# Fitting a minibinder to a four-helix bundle

A lone tryptophan sits in the binding site of this target, a four-helix bundle protein from Chitinophagaceae bacterium JS81. The binder is a helical miniprotein of 75 residues. All structures and binding outcomes here come from computation, not experiment.

Target sequence: MNDFSYKRMIVWQKSMQLTASLYPLINKLPSTENFNLCSQLRRATISVSSNIAEGSARKSGAERARFYTIARSSAIEIDSQLESAVLLRFLKESECELVNGLIMEIFKILSKLIIS

Starting binder: MEVLDLLPEEDAEFIEELLREAAEYWRNGEREEAEAKLNTLVQLVAVMITAEEGGDEEEILEEAKREFYEFLEEN

Modelled complex:
């Protein structure tokens, strides 16, 4: 693995942990959600990591903040979609505990990166 | 790309869309930006496939890296 600076970022590492933890939960959703919740969750999950990496590669603070804002918005989308999955009884709230913690940590770190 | 065949079609299409964006950066001389995006996609695909099917994540990662860099060079 190359030793790019974004790999040393805790937020990037947590976004990879989020992917690893979230995908098994997505697979518990009913197949009727393949083009709804499943699609939205997978797309948002990919977007978090991709935009963190893009922001880390930009030299301009404004460009970094732009990409980190997109990543943070995608993390919020995941939170909202998981709330829906719990409300619809596709998942139990207890099953989302680890992922919810990761989402909150990612949100907080990105919020600090956007300001700096 | 053979590694993307292991993903749901919609996921594979989105990853490929992002790879095309990385290829555009690559052609425009934005090599650091292209590589940051590409290597994150490599890691994502390895994690996604491993979470779905298990297997050797490092082996999957090396396969994805080889295929994605080839894609960049060809596009």
């Amino acid at each position: 693995m190359n030793d790019f600076s974004y790999k040393r970022m805790i937020v990037w590492q947590k976004s990879m942990q989020l992917t690893a933890s979230l995908y098994p939960l997505i697979n518990k959703l009913p197949s009727t959600e393949n083009f709804n919740l499943c699609s939205q969750l997978r797309r948002a999950t990919i977007s978090v990591s991709s935009n963190i990496a893009e922001g880390s590669a930009r030299k301009s603070g404004a460009e970094r903040a732009r990409f980190y804002t997109i990543a943070r918005s995608s993390a919020i989308e995941i939170d909202s979609q998981l709330e829906s999955a719990v409300l619809l009884r596709f998942l139990k709230e207890s099953e989302c505990e680890l992922v919810n913690g990761l989402i909150m940590e990612i949100f907080k770190i990105l919020s600090k990166l956007i300001i700096s | 790309m053979e590694v993307l065949d292991l993903l749901p079609e919609e996921d594979a299409e989105f990853i490929e869309e992002l790879l095309r964006e990385a290829a555009e950066y690559w052609r425009n001389g934005e090599r650091e930006e292209a590589e940051a995006k590409l290597n994150t996609l490599v890691q994502l695909v390895a994690v996604m496939i491993t979470a779905e099917e298990g297997g050797d994540e490092e082996e999957i990662l090396e396969e994805a890296k080889r295929e994605f860099y080839e894609f960049l060079e060809e596009n």

The binder's helix 3 lies against the target's tryptophan, W12, and nearby M16 and T19, while its helix 2 meets target R42, R43 and I46. Each trial mutates the binder, beginning from the best design so far.

## Helix 3 and its surroundings

Where does N39Y+T40F+K65T land relative to the starting design? Far below it, by prediction. Binder T40, in helix 3, originally hydrogen-bonds to target W12 and packs against S49 and A53, while binder N39 and K65 only graze the target's N-terminal region. The variant has no reliable modelled pose. A phenyl ring may be too large for threonine's space, but the three mutations cannot be separated.

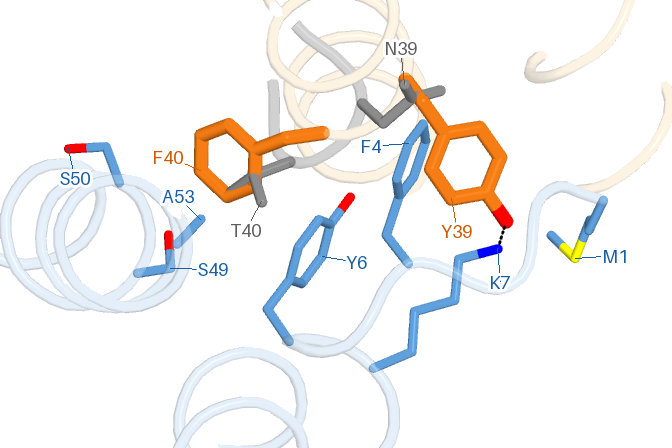
T40F and N39Y near target F4, Y6, S49 and A53, with old side chains gray, new ones orange and target residues blue. In every panel, a dashed line is a polar contact in that particular model; the discussion ignores those that don't recur across predictions.

Is E10Q likely to harm binding? No, it is probably neutral. This helix 2 residue trades a hydrogen bond to target S39 for packing against F35, so neither its charge nor that bond appears essential.

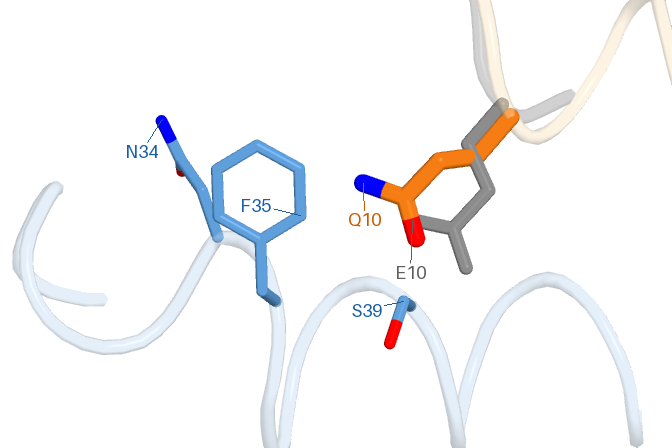
E10Q beside target N34, F35 and S39.

Should E33V bind worse than the best design so far? No, it is predicted to bind far better. The glutamate in helix 3 packs only against target R58, whereas valine reaches E54, A57 and R58. Binder Y25 also gains packing against R58. Valine plausibly suits alanine's methyl group and the carbon stems of the charged residues, and it removes a negative charge near target E54. E33V is carried forward.

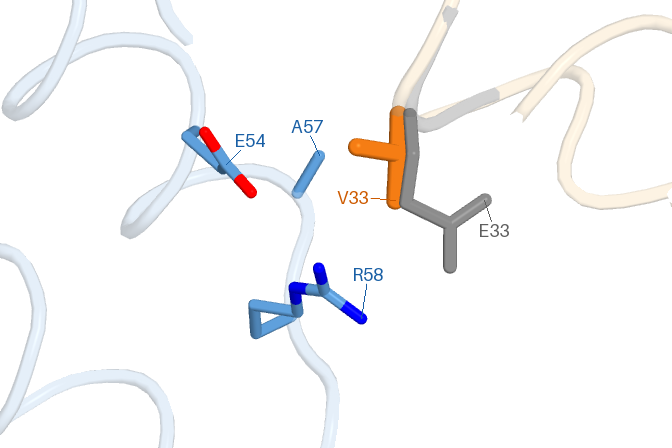
E33V beside target E54, A57 and R58.

What does Q43N+V47I+A51V do to the predicted strength of the complex? It strengthens it. Along helix 3, I47 adds target M16 to valine's contacts with T19 and A20, and V51 rests on target Y23 and P24, which alanine hardly reaches. The shorter N43 keeps target W12 but lets go of M16, and binder M48 loses target I46. Fuller nonpolar packing is a plausible cause, though no mutation earns the credit alone. All three are kept.

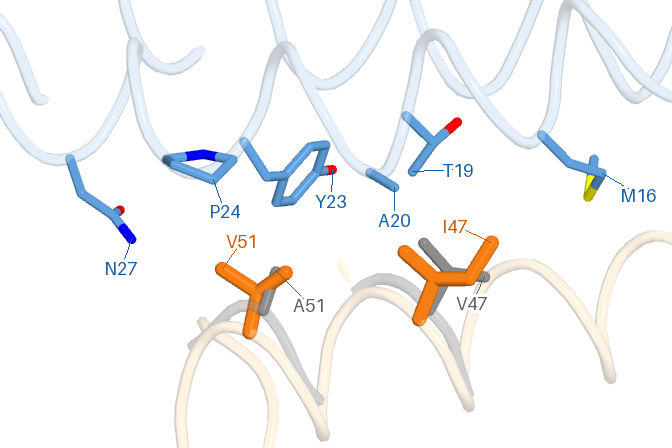
V47I and A51V beside target M16, T19, A20, Y23 and P24.

## Around target Y23 and R42, and out to helix 4

Where does D11I+Y25Q land against the best design so far? On par, in the prediction. In helix 2, I11 still leans on target R42 but gives up aspartate's salt bridge to it and hydrogen bond to Y23. Binder Q25 keeps a hydrogen bond to target E54, losing tyrosine's other contacts with E54 and R58. Binder E21 is no longer close to the like-charged target E54, which may offset these losses. Neither mutation is kept.

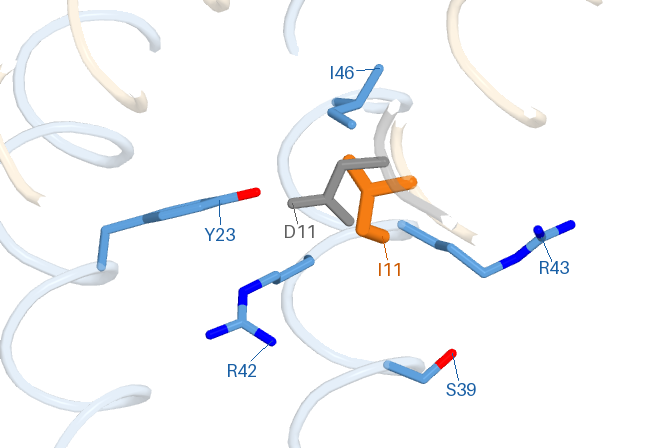
D11I beside target Y23, R42 and I46.

Is P8D+M48I likely to hurt binding? No, it is likely to help. Binder P8, in a loop, only brushes target R42, while aspartate forms a salt bridge with it. In helix 3, I48 keeps methionine's packing on target Y23 and adds T19. Binder D11 gains packing on Y23 as binder V51 loses it. Charge pairing, the compact branched side chain or both could be responsible, and both mutations are carried forward.

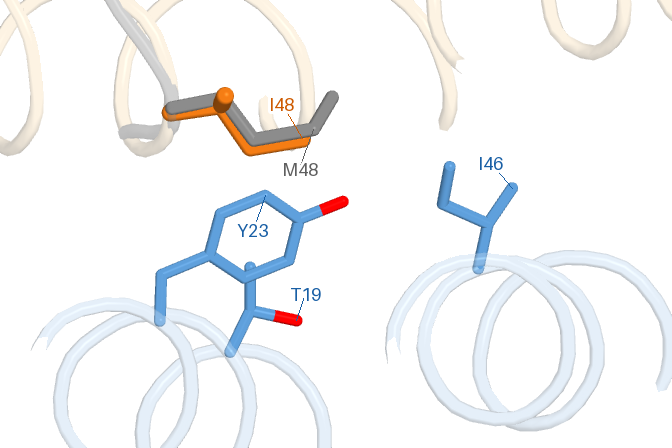
M48I beside target T19, Y23 and I46.

Should we expect weaker binding from L61M? No, about the same. Leucine in helix 4 touches target M1, and methionine makes no lasting contact. That contact at the tip of the target chain seems to matter little.

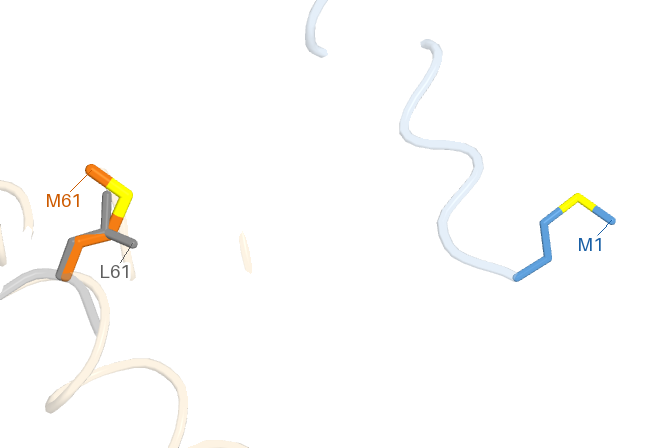
L61M near target M1.

How does D11E+E52Q change the modelled strength of the complex? Not notably. Binder E11 retains its hydrogen bond and packing with target Y23 but loses R42, salt bridge included. Binder Q52, in helix 3, preserves the hydrogen bond to target N27 and adds packing on Y23. An amide can evidently supply that bond in place of an acid, but neither mutation is adopted.

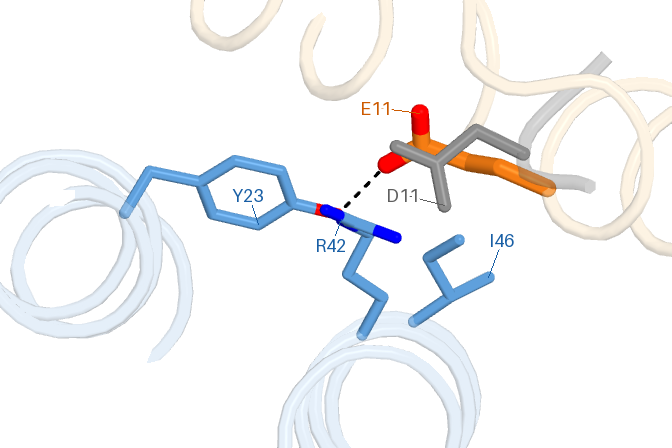
D11E beside target Y23, R42 and I46.

Where is D8K+E35A predicted to rank? Level with the best design so far. Binder K8 forfeits the salt bridge and only skims target N27 and R42. In helix 3, A35 drops glutamate's faint contact with target F4 and Y6, while binder V51 regains target Y23. The salt bridge from position 8 therefore looks dispensable, perhaps because a flexible lysine can turn toward water.

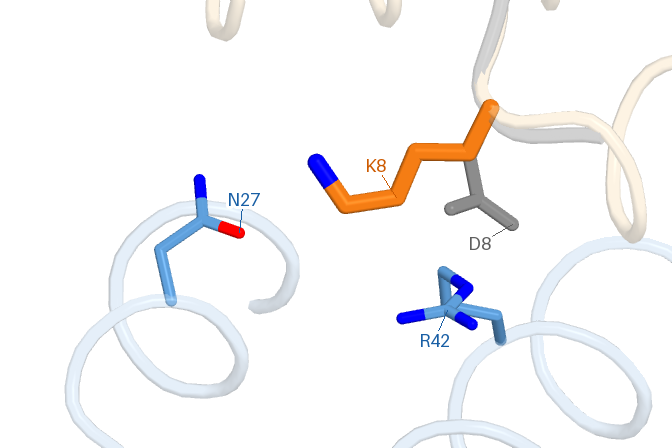
D8K near target N27 and R42.

## The rim of the interface

Is K65I likely to damage binding? No, it looks neutral. The helix 4 lysine hardly reaches target N2, and isoleucine finds no steady partner, so its nonpolar surface probably goes unused. Binder V51 again picks up target Y23.

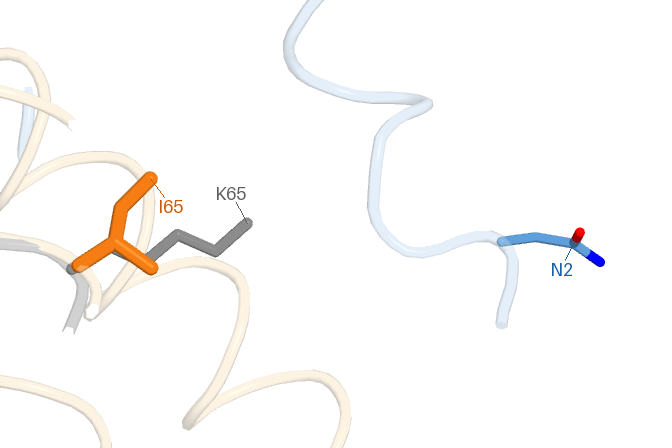
K65I near target N2.

Should E17A bind less well than the best design so far? No, about equally. The helix 2 glutamate only grazes target R43, and alanine loses even that. Opposite charges probably offer little when they meet so loosely.

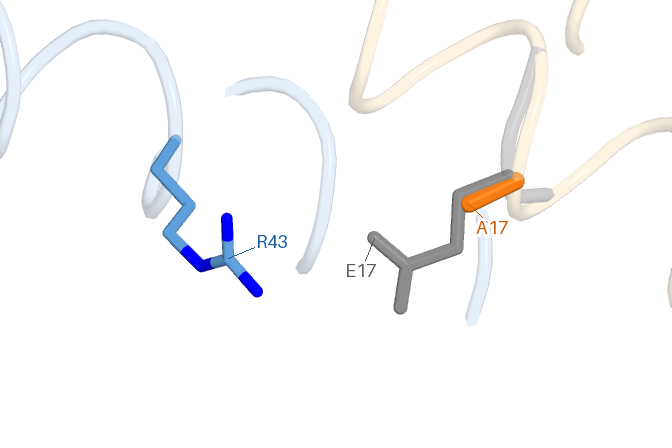
E17A near target R43.

What does E10R+I15V+L61M do to predicted binding? Nothing notable. Binder R10 hydrogen-bonds to the backbone of target N34 instead of to S39 and packs against N34, S39 and R42, but brings its positive charge close to R42. The smaller binder V15 nearly loses target I46, and binder M61 again leaves M1. Meanwhile binder D11, F14 and V51 gain target I46, S47 and Y23, respectively. Gains and losses may cancel, and the best design so far stands.

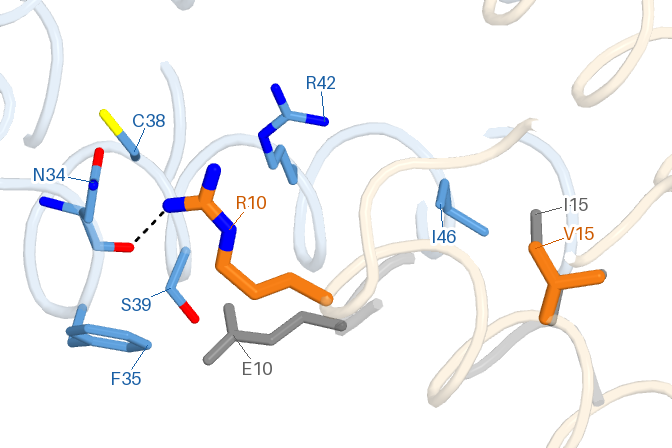
E10R and I15V beside target N34, S39, R42 and I46.

## From target I46 to A57

Where does Y25E+L44Y fall relative to the best design so far? Below it, according to the prediction. Binder E25 forms a salt bridge with target R58, but replaces tyrosine's hydrogen bonds and packing and puts an acid beside target E54. Binder L44, in helix 3, nestles among target M16, T19, I46 and S49. Tyrosine there loses M16 and S49, reaches T45 and Y23, and hydrogen-bonds to Y23 and the I46 backbone.

Elsewhere, binder E10 and L41 gain packing, but binder I15 loses target I46 and binder K37 loses its hydrogen bond to target S50. Charge repulsion or a ring that disturbs the fit could explain the drop, and both mutations are set aside.

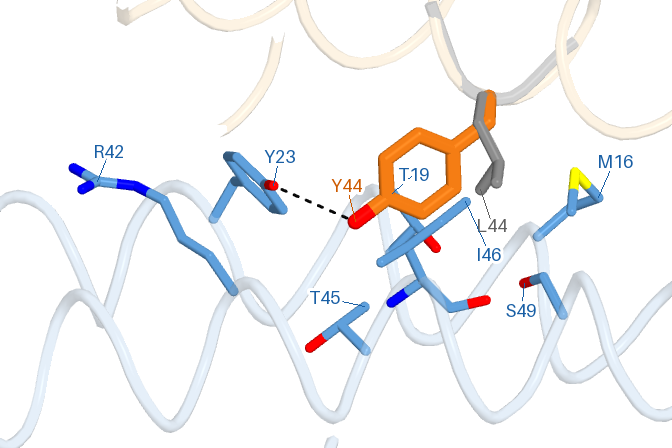
L44Y among target M16, T19, Y23, T45, I46 and S49.

Is L18F+K65F likely to be harmful? Yes, severely so in the prediction. Binder L18, in helix 2, lightly touches target I46 and S50, and phenylalanine presses against both, plus S47. Binder F65 has no steady target contact, while binder E10 and F14 gain packing on target S39 and R42, respectively. These contacts do not explain the loss. Since position 65 tolerates isoleucine, crowding at 18 is a reasonable suspicion, though L18F is not tested alone.

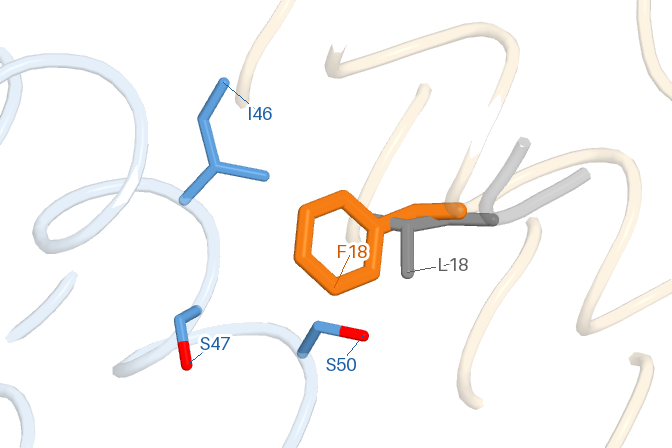
L18F beside target I46, S47 and S50.

Should E35R bind worse than the best design so far? No, much the same is expected. Glutamate skims target F4 and Y6, arginine skims only Y6, and binder N39 gains a hydrogen bond to Y6. With so little contact, position 35 seems indifferent to charge.

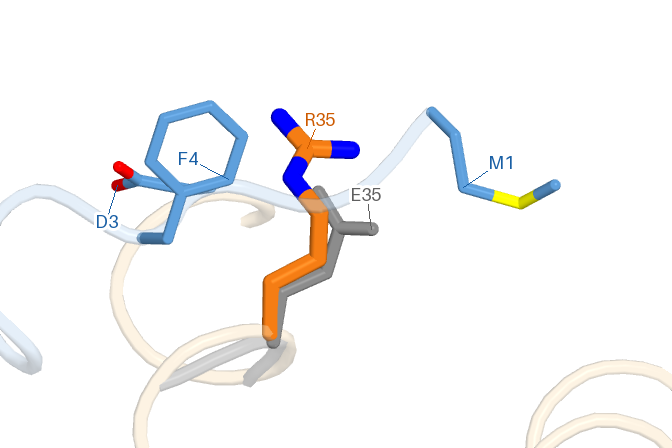
E35R near target M1, D3 and F4.

What does D11E+A36V do to the modelled complex? It weakens it. Binder E11 again keeps target Y23 and loses R42. In helix 3, V36 adds target F4 and A57 to alanine's contacts with Y6 and A53. However, binder V33 loses target E54 and R58, and binder K37 loses its hydrogen bond to target S50. D11E is tolerated alongside E52Q, so the likelier cause is valine propping the helices apart, although this is an inference.

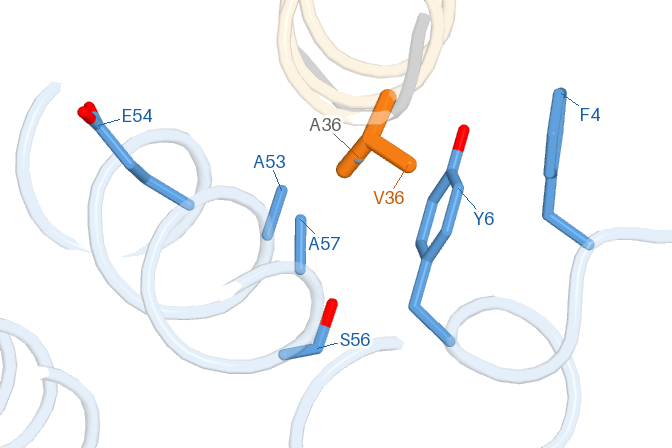
A36V among target F4, Y6, A53, E54 and A57.

## What this target wants

The best design overall carries P8D+E33V+Q43N+V47I+M48I+A51V. It has a confidently modelled interface and is predicted to bind far better than the start.

Final binder: MEVLDLLDEEDAEFIEELLREAAEYWRNGEREVAEAKLNTLVNLVAIIITVEEGGDEEEILEEAKREFYEFLEEN

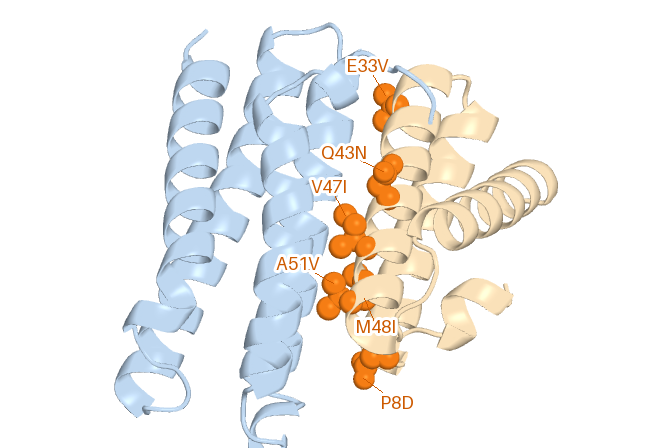
The final complex, with the target pale blue, the binder pale orange and side chains that differ from the start as orange spheres.

The predictions favor a helix 3 lined with modestly sized, mostly nonpolar side chains. The clearest case is valine at binder position 33, against target E54, A57 and R58. Binder L44, I47, I48 and V51 cover the target surface formed by M16, T19, A20, Y23, P24 and I46, though their contributions are not isolated. Small residues at binder 36 and 40 sit against target A53, and the polar binder T40 and N43 meet target W12. From helix 2, binder F14 and I15 cover target I46.

Around this core, binder K37 pairs with target E54, and binder D8 and D11 with target R42, although either aspartate appears replaceable. Binder positions 10, 17, 35, 61 and 65 accept some substitutions with little predicted effect.

The predictions argue for caution with added bulk where the helices already meet: aromatic rings at binder 18, 39, 40 or 44, or valine at 36. The same goes for an acid at binder 25, beside target E54. Each appears only in a combined variant that fares worse, so these are warnings rather than rules. They suggest that a new contact is worth having when it leaves the neighboring fit intact.